# Designing a minibinder against a gammaproteobacterial tRNA nucleotidyltransferase

A binder at this site must cover a largely helical surface where hydrophobic side chains lie beside charged ones. Burying the former can favor association, but stripping water from the latter is costly unless they find new partners. The target is a tRNA nucleotidyltransferase from Gammaproteobacteria, possibly a single domain of it, and the binder has 94 residues. All structures and effects on binding described here are computational predictions, not measurements.

Target sequence: MKDYLLSLLLDLDGIEQDPYYHPEGDALFHSLQVFQHAHQQSDQPLLWAAALFHDVGKACGSKEHDKVGADMLRGVLNERIVWLVEHHLDLLIAPSQTKRKLRKHSLQLKQLQQLRHWDLSGREFNAEVISPQQAITLLDPYFTQIVA

Starting binder: MKKERKIEKLRREAKRVLAEELRELRRAQRRLDRNPTDEDKLEFKIAFARIKKEMYIFKRKMEKVDPDAVYRVKLSYEDGEWKAELTFEPREDR

Structure prediction before any mutation:
């Protein structure tokens, strides 16, 4: 379990992002910043994991990294985490449609809004971040909630 | 020439890595075939996810070197055995 999750993060090392939208550059560095925001601003380990793993599909280089990333987590992580990763771009791409679809699912909508906020906040050029090993260690006590 | 050498290097690396991951998936399948625990079921899901990830990564690497081809990933269970295939299909143009 931990070896696989760590490998997903390490595969993001050196993956360049569009510098116009991502002055922080590296996809691993970005993912660690988003995790730190989620960890500092929420007491929900499912959201911490969703933040940490939301961009793992970028290692595969395909468009729709949200769908690819969700596929890499499906059956391994809790279904809510997979759902959050799969849909983490919906509020960017189709905000009105997403809000309509989720009007009777206020928890899901709130969680996507929180994840979107942290995703945007995790773009500091020179932030200090913990290691990917440290991030996994912070999740370790909650694996019964995080694993499928 | 340089493109072709890169593709051959990637094919050799893919063959080695996928053979190792496929051995792990087959081992996990054998545990599922024998009174599996919840841990055995989880280890199978991880082995399946890991080989799929490696196949997607090699697909990305090959398409970056050869943008005129589409590489497809196929992981299948045939005749009681797992098979992993990374095949290319020429991009269809008119």
């Amino acid at each position: 379990m931990k070896d696989y999750l760590l490998s997903l993060l390490l595969d993001l090392d050196g993956i360049e992002q569009d510098p116009y939208y991502h002055p922080e550059g590296d996809a691993l560095f970005h993912s660690l910043q988003v995790f730190q925001h989620a960890h500092q601003q929420s007491d929900q380990p499912l959201l911490w994991a969703a933040a940490l793993f939301h961009d793992v599909g970028k290692a595969c280089g395909s468009k729709e990294h949200d769908k690819v990333g969700a596929d890499m987590l499906r059956g391994v992580l809790n279904e809510r985490i997979v759902w959050l990763v799969e849909h983490h771009l919906d509020l960017l791409i189709a905000p009105s449609q997403t809000k309509r679809k989720l009007r009777k699912h206020s928890l899901q909508l709130k969680q996507l809004q929180q994840l979107r906020h942290w995703d945007l906040s995790g773009r500091e050029f020179n932030a200090e971040v913990i290691s990917p090993q440290q991030a996994i260690t912070l999740l370790d006590p909650y694996f019964t909630q995080i694993v499928a | 020439m340089k493109k072709e050498r890169k593709i051959e290097k990637l094919r050799r690396e893919a063959k080695r890595v996928l053979a190792e991951e496929l051995r792990e998936l087959r081992r996990a399948q054998r545990r599922l075939d024998r009174n599996p625990t919840d841990e055995d079921k989880l280890e199978f899901k991880i082995a399946f996810a890991r080989i799929k990830k490696e196949m997607y990564i090699f697909k990305r690497k090959m398409e970056k070197v050869d943008p005129d081809a589409v590489y497809r990933v196929k992981l299948s269970y045939e005749d009681g055995e797992w098979k992993a295939e990374l095949t290319f299909e020429p991009r269809e143009d008119r």

The binder's second helix forms the initial interface, running from target Met1 and Tyr4 past Asp11 and Asp71 to Cys60. Each mutant is built on, and compared with, the best design so far, called the template. Edits always refer to the binder.

## The flanks of the binding helix

The first mutant combines Lys45Ile, Ile57Lys and Glu81Leu, and computed binding goes down. In the template, Lys45 rests against target Gly75 and Ile57 against target Asp11, while Glu81 has no stable contact. The mutant cannot be placed reliably on the target, leaving the cause unresolved.

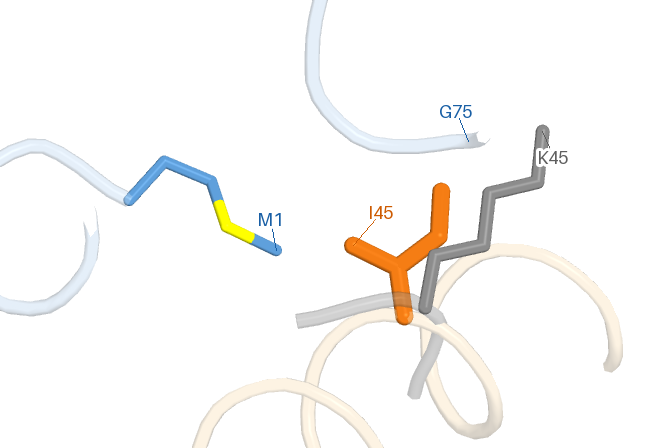
Lys45Ile near target Met1 and Gly75, with the old side chain gray, the new one orange and target residues blue. Throughout, dashed lines are the polar contacts of just the one model drawn; the discussion ignores those that don't recur across predictions.

Ile57Lys together with Val70Glu and Ala84Pro is predicted to be beneficial. Lys57 forms a salt bridge with target Asp11, plausibly a better partner for a carboxylate than isoleucine, and binder Glu54 no longer crowds that charge. Glu70 pairs with target Lys63, binder Tyr56 gains packing on target Val68 and Asp71, and Pro84 makes no lasting contact. All three edits enter the template.

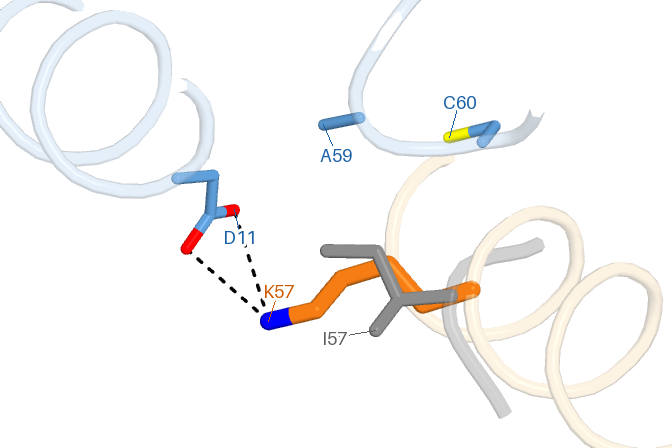
Ile57Lys beside target Asp11, Ala59 and Cys60.

With Lys41Glu, Lys45Ile and Glu89Ile, predicted binding is weaker. Ile45 reaches target Val76 as well as Gly75, but binder Leu42 loses target Val147 and Tyr56 no longer packs against target Asp71. Positions 41 and 89 stay outside the interface. The added hydrophobic contact apparently does not offset the losses.

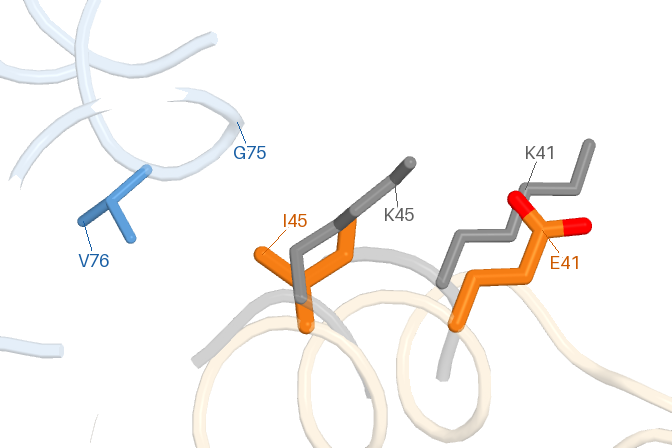
Lys45Ile and Lys41Glu, with target Gly75 and Val76.

Pairing Lys45Ile with Phe48Ala is strongly disfavored by the calculation, and no dependable complex emerges. Lys45 had lain against target Gly75, whereas Phe48 had no steady partner, so removing its ring may disturb the binder itself. Every mutant carrying Ile45 has fared worse, though always with other edits.

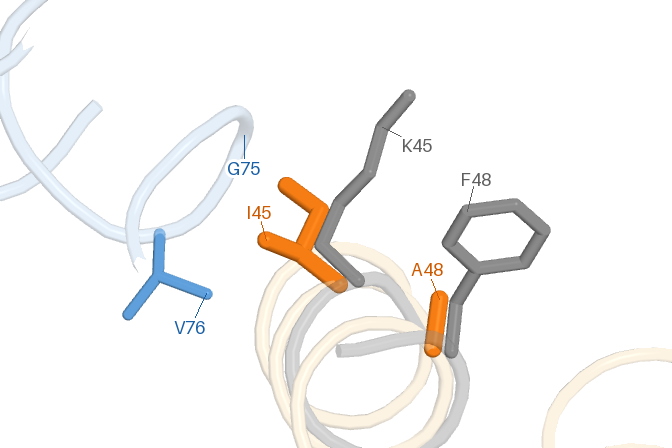
Lys45Ile and Phe48Ala superposed on the template's pose, near target Gly75 and Val76.

## The center of the helix and its neighbors

Lys53Arg and Arg60Gly make the modelled interaction much stronger. Arg53 keeps lysine's salt bridge to target Asp11, hydrogen bond to Ser7 and packing on Leu8 and Met72. It adds packing on Ser7 and a hydrogen bond to its backbone, probably because the broad guanidinium group can serve several acceptors at once.

Gly60 only grazes target Cys60, where arginine had covered Cys60 and Gly61. Elsewhere, binder Lys45 trades target Gly75 for a hydrogen bond to the Ala148 backbone, and contacts with target Val76 and Val147 lapse. Both edits are carried forward, their separate contributions unknown.

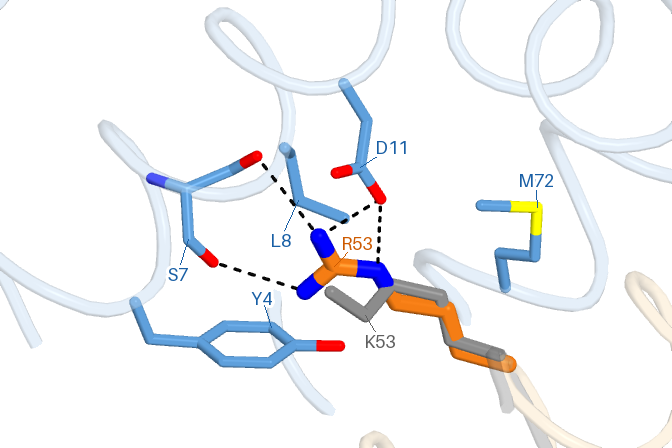
Lys53Arg among target Tyr4, Ser7, Leu8, Asp11 and Met72.

For Ala49Pro, Tyr56His and Glu70Ala, computed binding falls sharply, with no trustworthy placement. Ala49 had packed on target Tyr4, and proline is likely to distort the helix there. Histidine may also be too short to reproduce Tyr56's hydrogen bond to target Asp71 and packing on Cys60 and Val68. Glu70 was by now only brushing target Lys63.

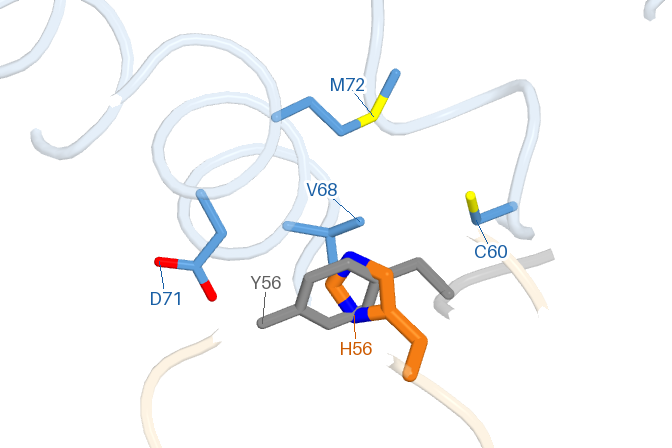
Tyr56His with target Cys60, Val68, Asp71 and Met72.

The calculation favors Leu42Met, Arg50Thr and Ile51Val. Met42 covers target Met1 as leucine did, Thr50 largely relinquishes arginine's contact with target Tyr4, and position 51 remains uninvolved. Target Lys63 gains a hydrogen bond from the backbone of binder Ala69, but also a nearby like charge in binder Arg91. These contacts do not clearly explain the gain. This mutant becomes the template.

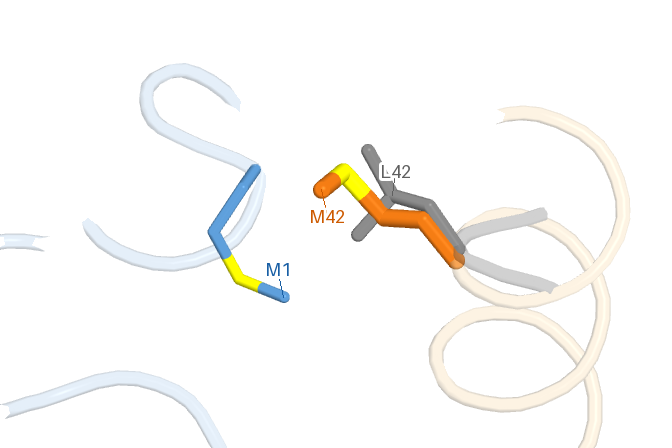
Leu42Met against target Met1.

Arg53Lys with Glu89Ile is predicted to be strongly deleterious. The binder adopts a different pose, in which Lys53 leaves target Ser7 and Asp11, packs on Tyr4 and Met72, and bonds to the backbone of Asp71 and Arg74. Since position 89 has no contact in either pose, the result suggests that arginine anchors the helix better than charge alone can, although an indirect effect of Ile89 remains possible.

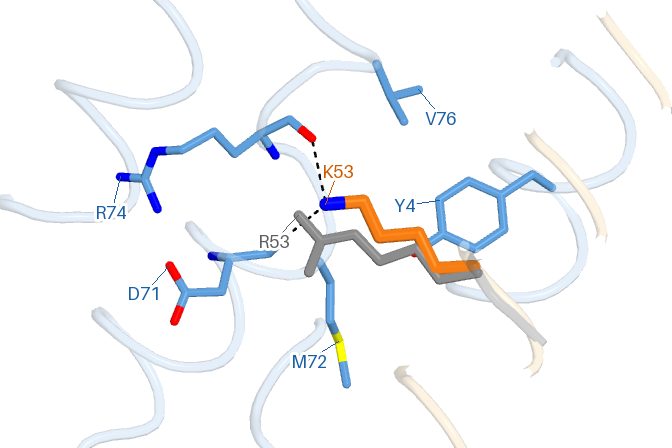
Arg53Lys with the old binder superposed on the new pose, near target Tyr4, Asp71, Met72 and Arg74.

## The hydrophobic patch and the interface rim

When Ala49Met, Gly60Leu and Glu70Arg are combined, the modelled interaction gets much weaker and the binder's position becomes uncertain. Ala49 sits against target Tyr4, where methionine may not fit, and Leu60 adds bulk beside target Cys60. Arg70 removes a like-charge pairing with target Glu64, but any benefit is hidden.

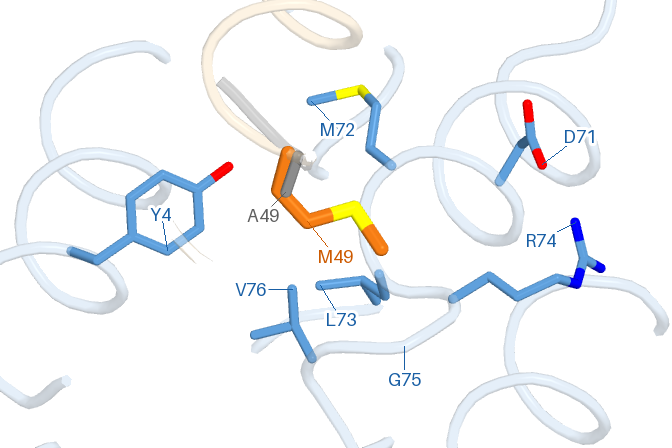
Ala49Met superposed on the template's pose, near target Tyr4, Met72 and Val76.

Glu8Ala, Ile46Leu and Lys83Ser lower computed binding steeply and yield no credible pose. Of the three original residues, only Ile46 contacts the target, at Met1 and Tyr4. Its branching may suit that patch better than leucine's, though the distant edits could affect the binder's fold.

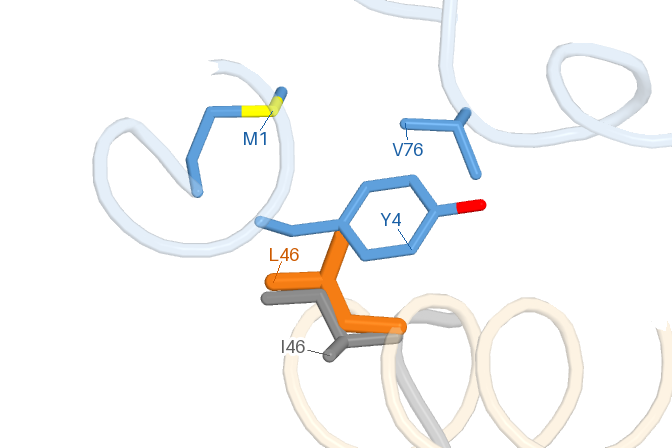
Ile46Leu beside target Met1, Tyr4 and Val76.

Predicted binding is far weaker with Lys45His, Glu63Met and Pro67Gln. His45 lies on target Gly75 instead of bonding to the Ala148 backbone, and binder Ala49 comes away from target Tyr4. Target Lys63 loses its hydrogen bonds to the binder backbone at positions 67 and 69, and Met63, like the glutamate it replaces, scarcely reaches it. A restored salt bridge between binder Glu70 and that lysine apparently cannot compensate.

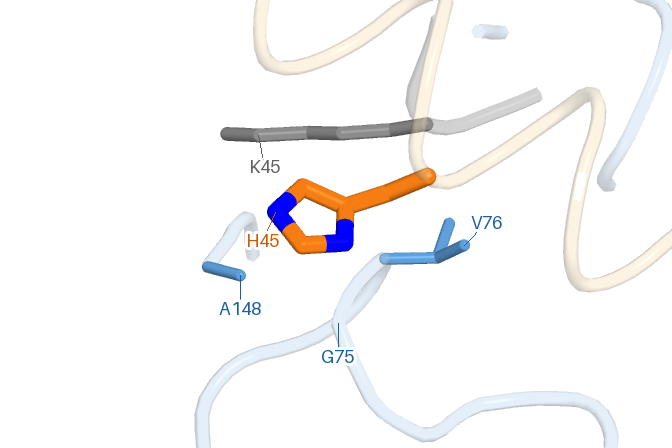
Lys45His with target Gly75, Val76 and Ala148.

The pair Glu63Tyr and Glu70His is heavily disfavored by the calculation. Both positions formerly lay near target Lys63 and Glu64, but the binder now sits differently. Tyr63 packs on target Met1 and Tyr4 and bonds to the Met1 backbone, while His70 meets target Asp3 and Ser7. These contacts belong to another arrangement and do not extend the existing interface.

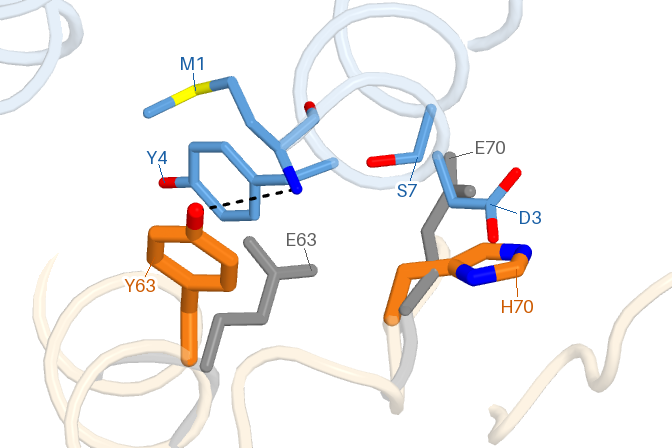
Glu70His and Glu63Tyr with the old binder superposed on the new pose, near target Met1, Asp3, Tyr4 and Ser7.

## The surface around the target's aspartates

Arg53Ser, Lys57Tyr and Glu70Lys cause a large drop in computed binding, with no convincing complex. Neither serine nor tyrosine can replace the salt bridges to target Asp11, and serine is probably too short to span Ser7, Leu8 and Met72. Reversing the charge near target Glu64 does not rescue the design.

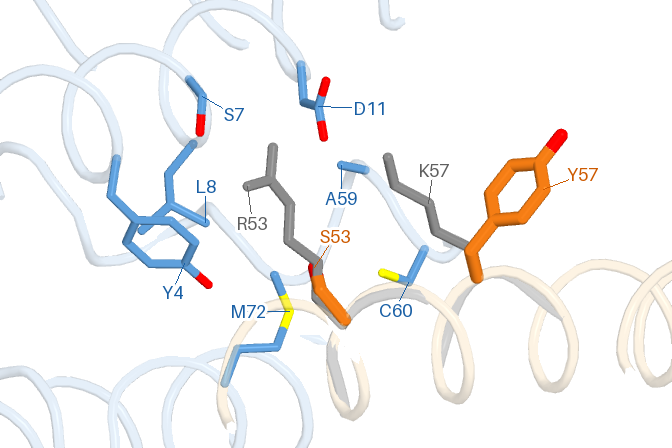
Arg53Ser and Lys57Tyr superposed on the template's pose, near target Ser7, Leu8, Asp11 and Met72.

Ala49Leu, Arg53Leu and Arg72Lys are predicted to be highly deleterious, again without a reliable pose. Leu53 could in principle pack on target Leu8 and Met72, but its side chain offers no polar partner to Ser7 or Asp11. Leu49 may crowd target Tyr4, while Arg72 had no regular contact to lose.

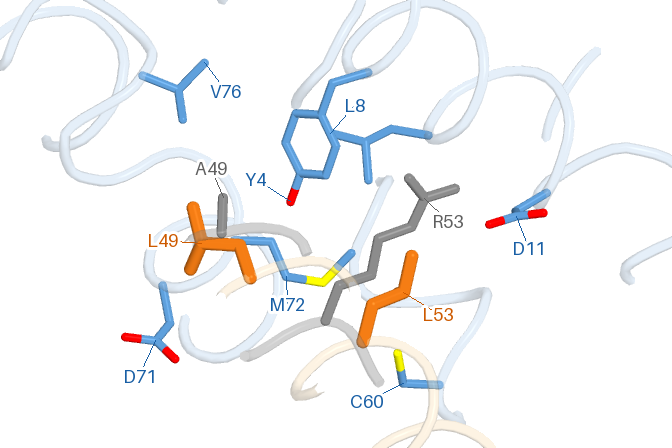
Arg53Leu and Ala49Leu with target Tyr4, Leu8, Asp11 and Met72.

With Ile46Val, Tyr56Ile and Pro67Ser, the modelled interaction weakens greatly. Val46 retains target Tyr4 but loses Met1. Ile56 retains target Cys60 but loses Val68 and Asp71, including the hydrogen bond. The binder's backbone bonds to target Lys63 also disappear. The shorter side chains at 46 and 56 seem unable to bridge neighboring target residues.

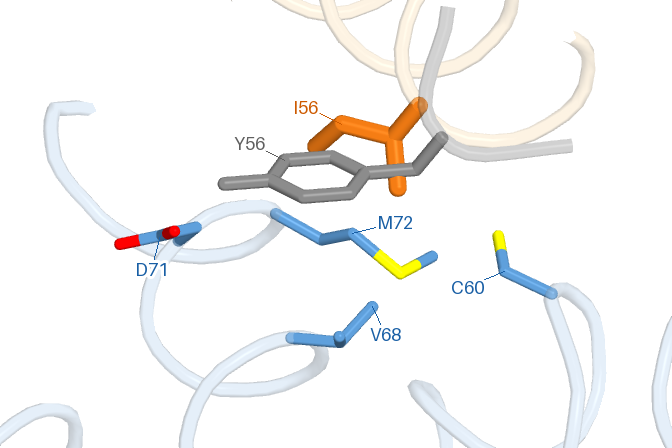
Tyr56Ile among target Cys60, Val68, Asp71 and Met72.

Met42Tyr, Arg53His and Lys57Val also leave predicted binding much weaker and the pose undetermined. Tyrosine puts a rigid ring where Met42 met target Met1. Histidine is shorter than arginine and mostly neutral, and valine is uncharged, so target Asp11 probably loses both its salt bridges.

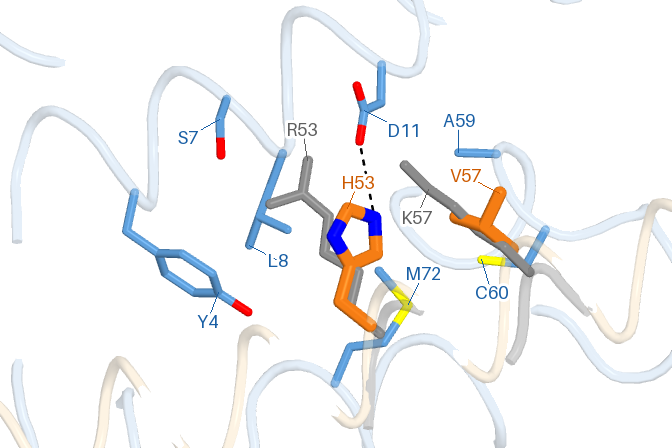
Arg53His and Lys57Val with target Ser7, Leu8, Asp11 and Met72.

## What the target asks of a binder

The best design is the seventh mutant, carrying Leu42Met, Arg50Thr, Ile51Val, Lys53Arg, Ile57Lys, Arg60Gly, Val70Glu and Ala84Pro. Its interface is modelled with confidence, and its predicted binding is far stronger than that of the starting binder.

Final binder: MKKERKIEKLRREAKRVLAEELRELRRAQRRLDRNPTDEDKMEFKIAFATVKREMYKFKGKMEKVDPDAEYRVKLSYEDGEWKPELTFEPREDR

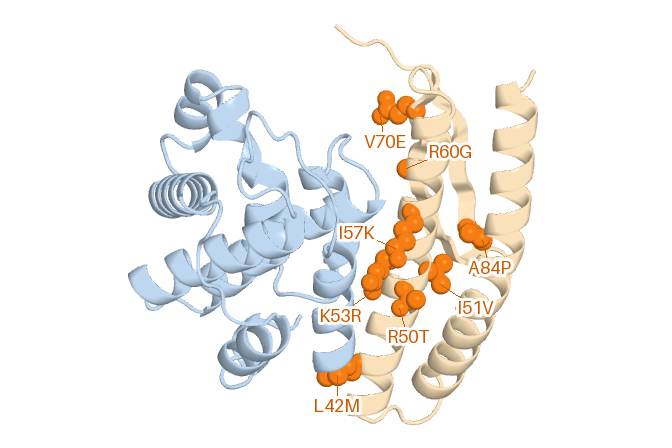
The final complex, with the target pale blue, the binder pale orange and side chains that differ from the start as orange spheres.

Because edits came in groups, preferences at single positions are inferences. The predictions favor a helix centered on Arg53, which links target Ser7 and Asp11 while packing on Leu8 and Met72. Lys57 gives Asp11 another positive partner, and binder Lys52 pairs with target Asp71. Position 56 suits tyrosine, whose ring and hydroxyl together engage target Cys60, Val68 and Asp71.

Over target Met1 and Tyr4, the calculations favor methionine or leucine at 42, isoleucine at 46 and a small alanine at 49. At the rim, they favor keeping Lys45, which reaches the target's Ala148 backbone, and Pro67, whose backbone joins that of Ala69 in bonding to target Lys63.

The predictions argue against shortening or neutralizing 53, removing the charge at 57, placing bulk or proline at 49, and trimming 46 or 56. Like-charge pairings remain between binder Glu70 and target Glu64, and between binder Arg91 and target Lys63, but no mutant shows that relieving them improves predicted binding.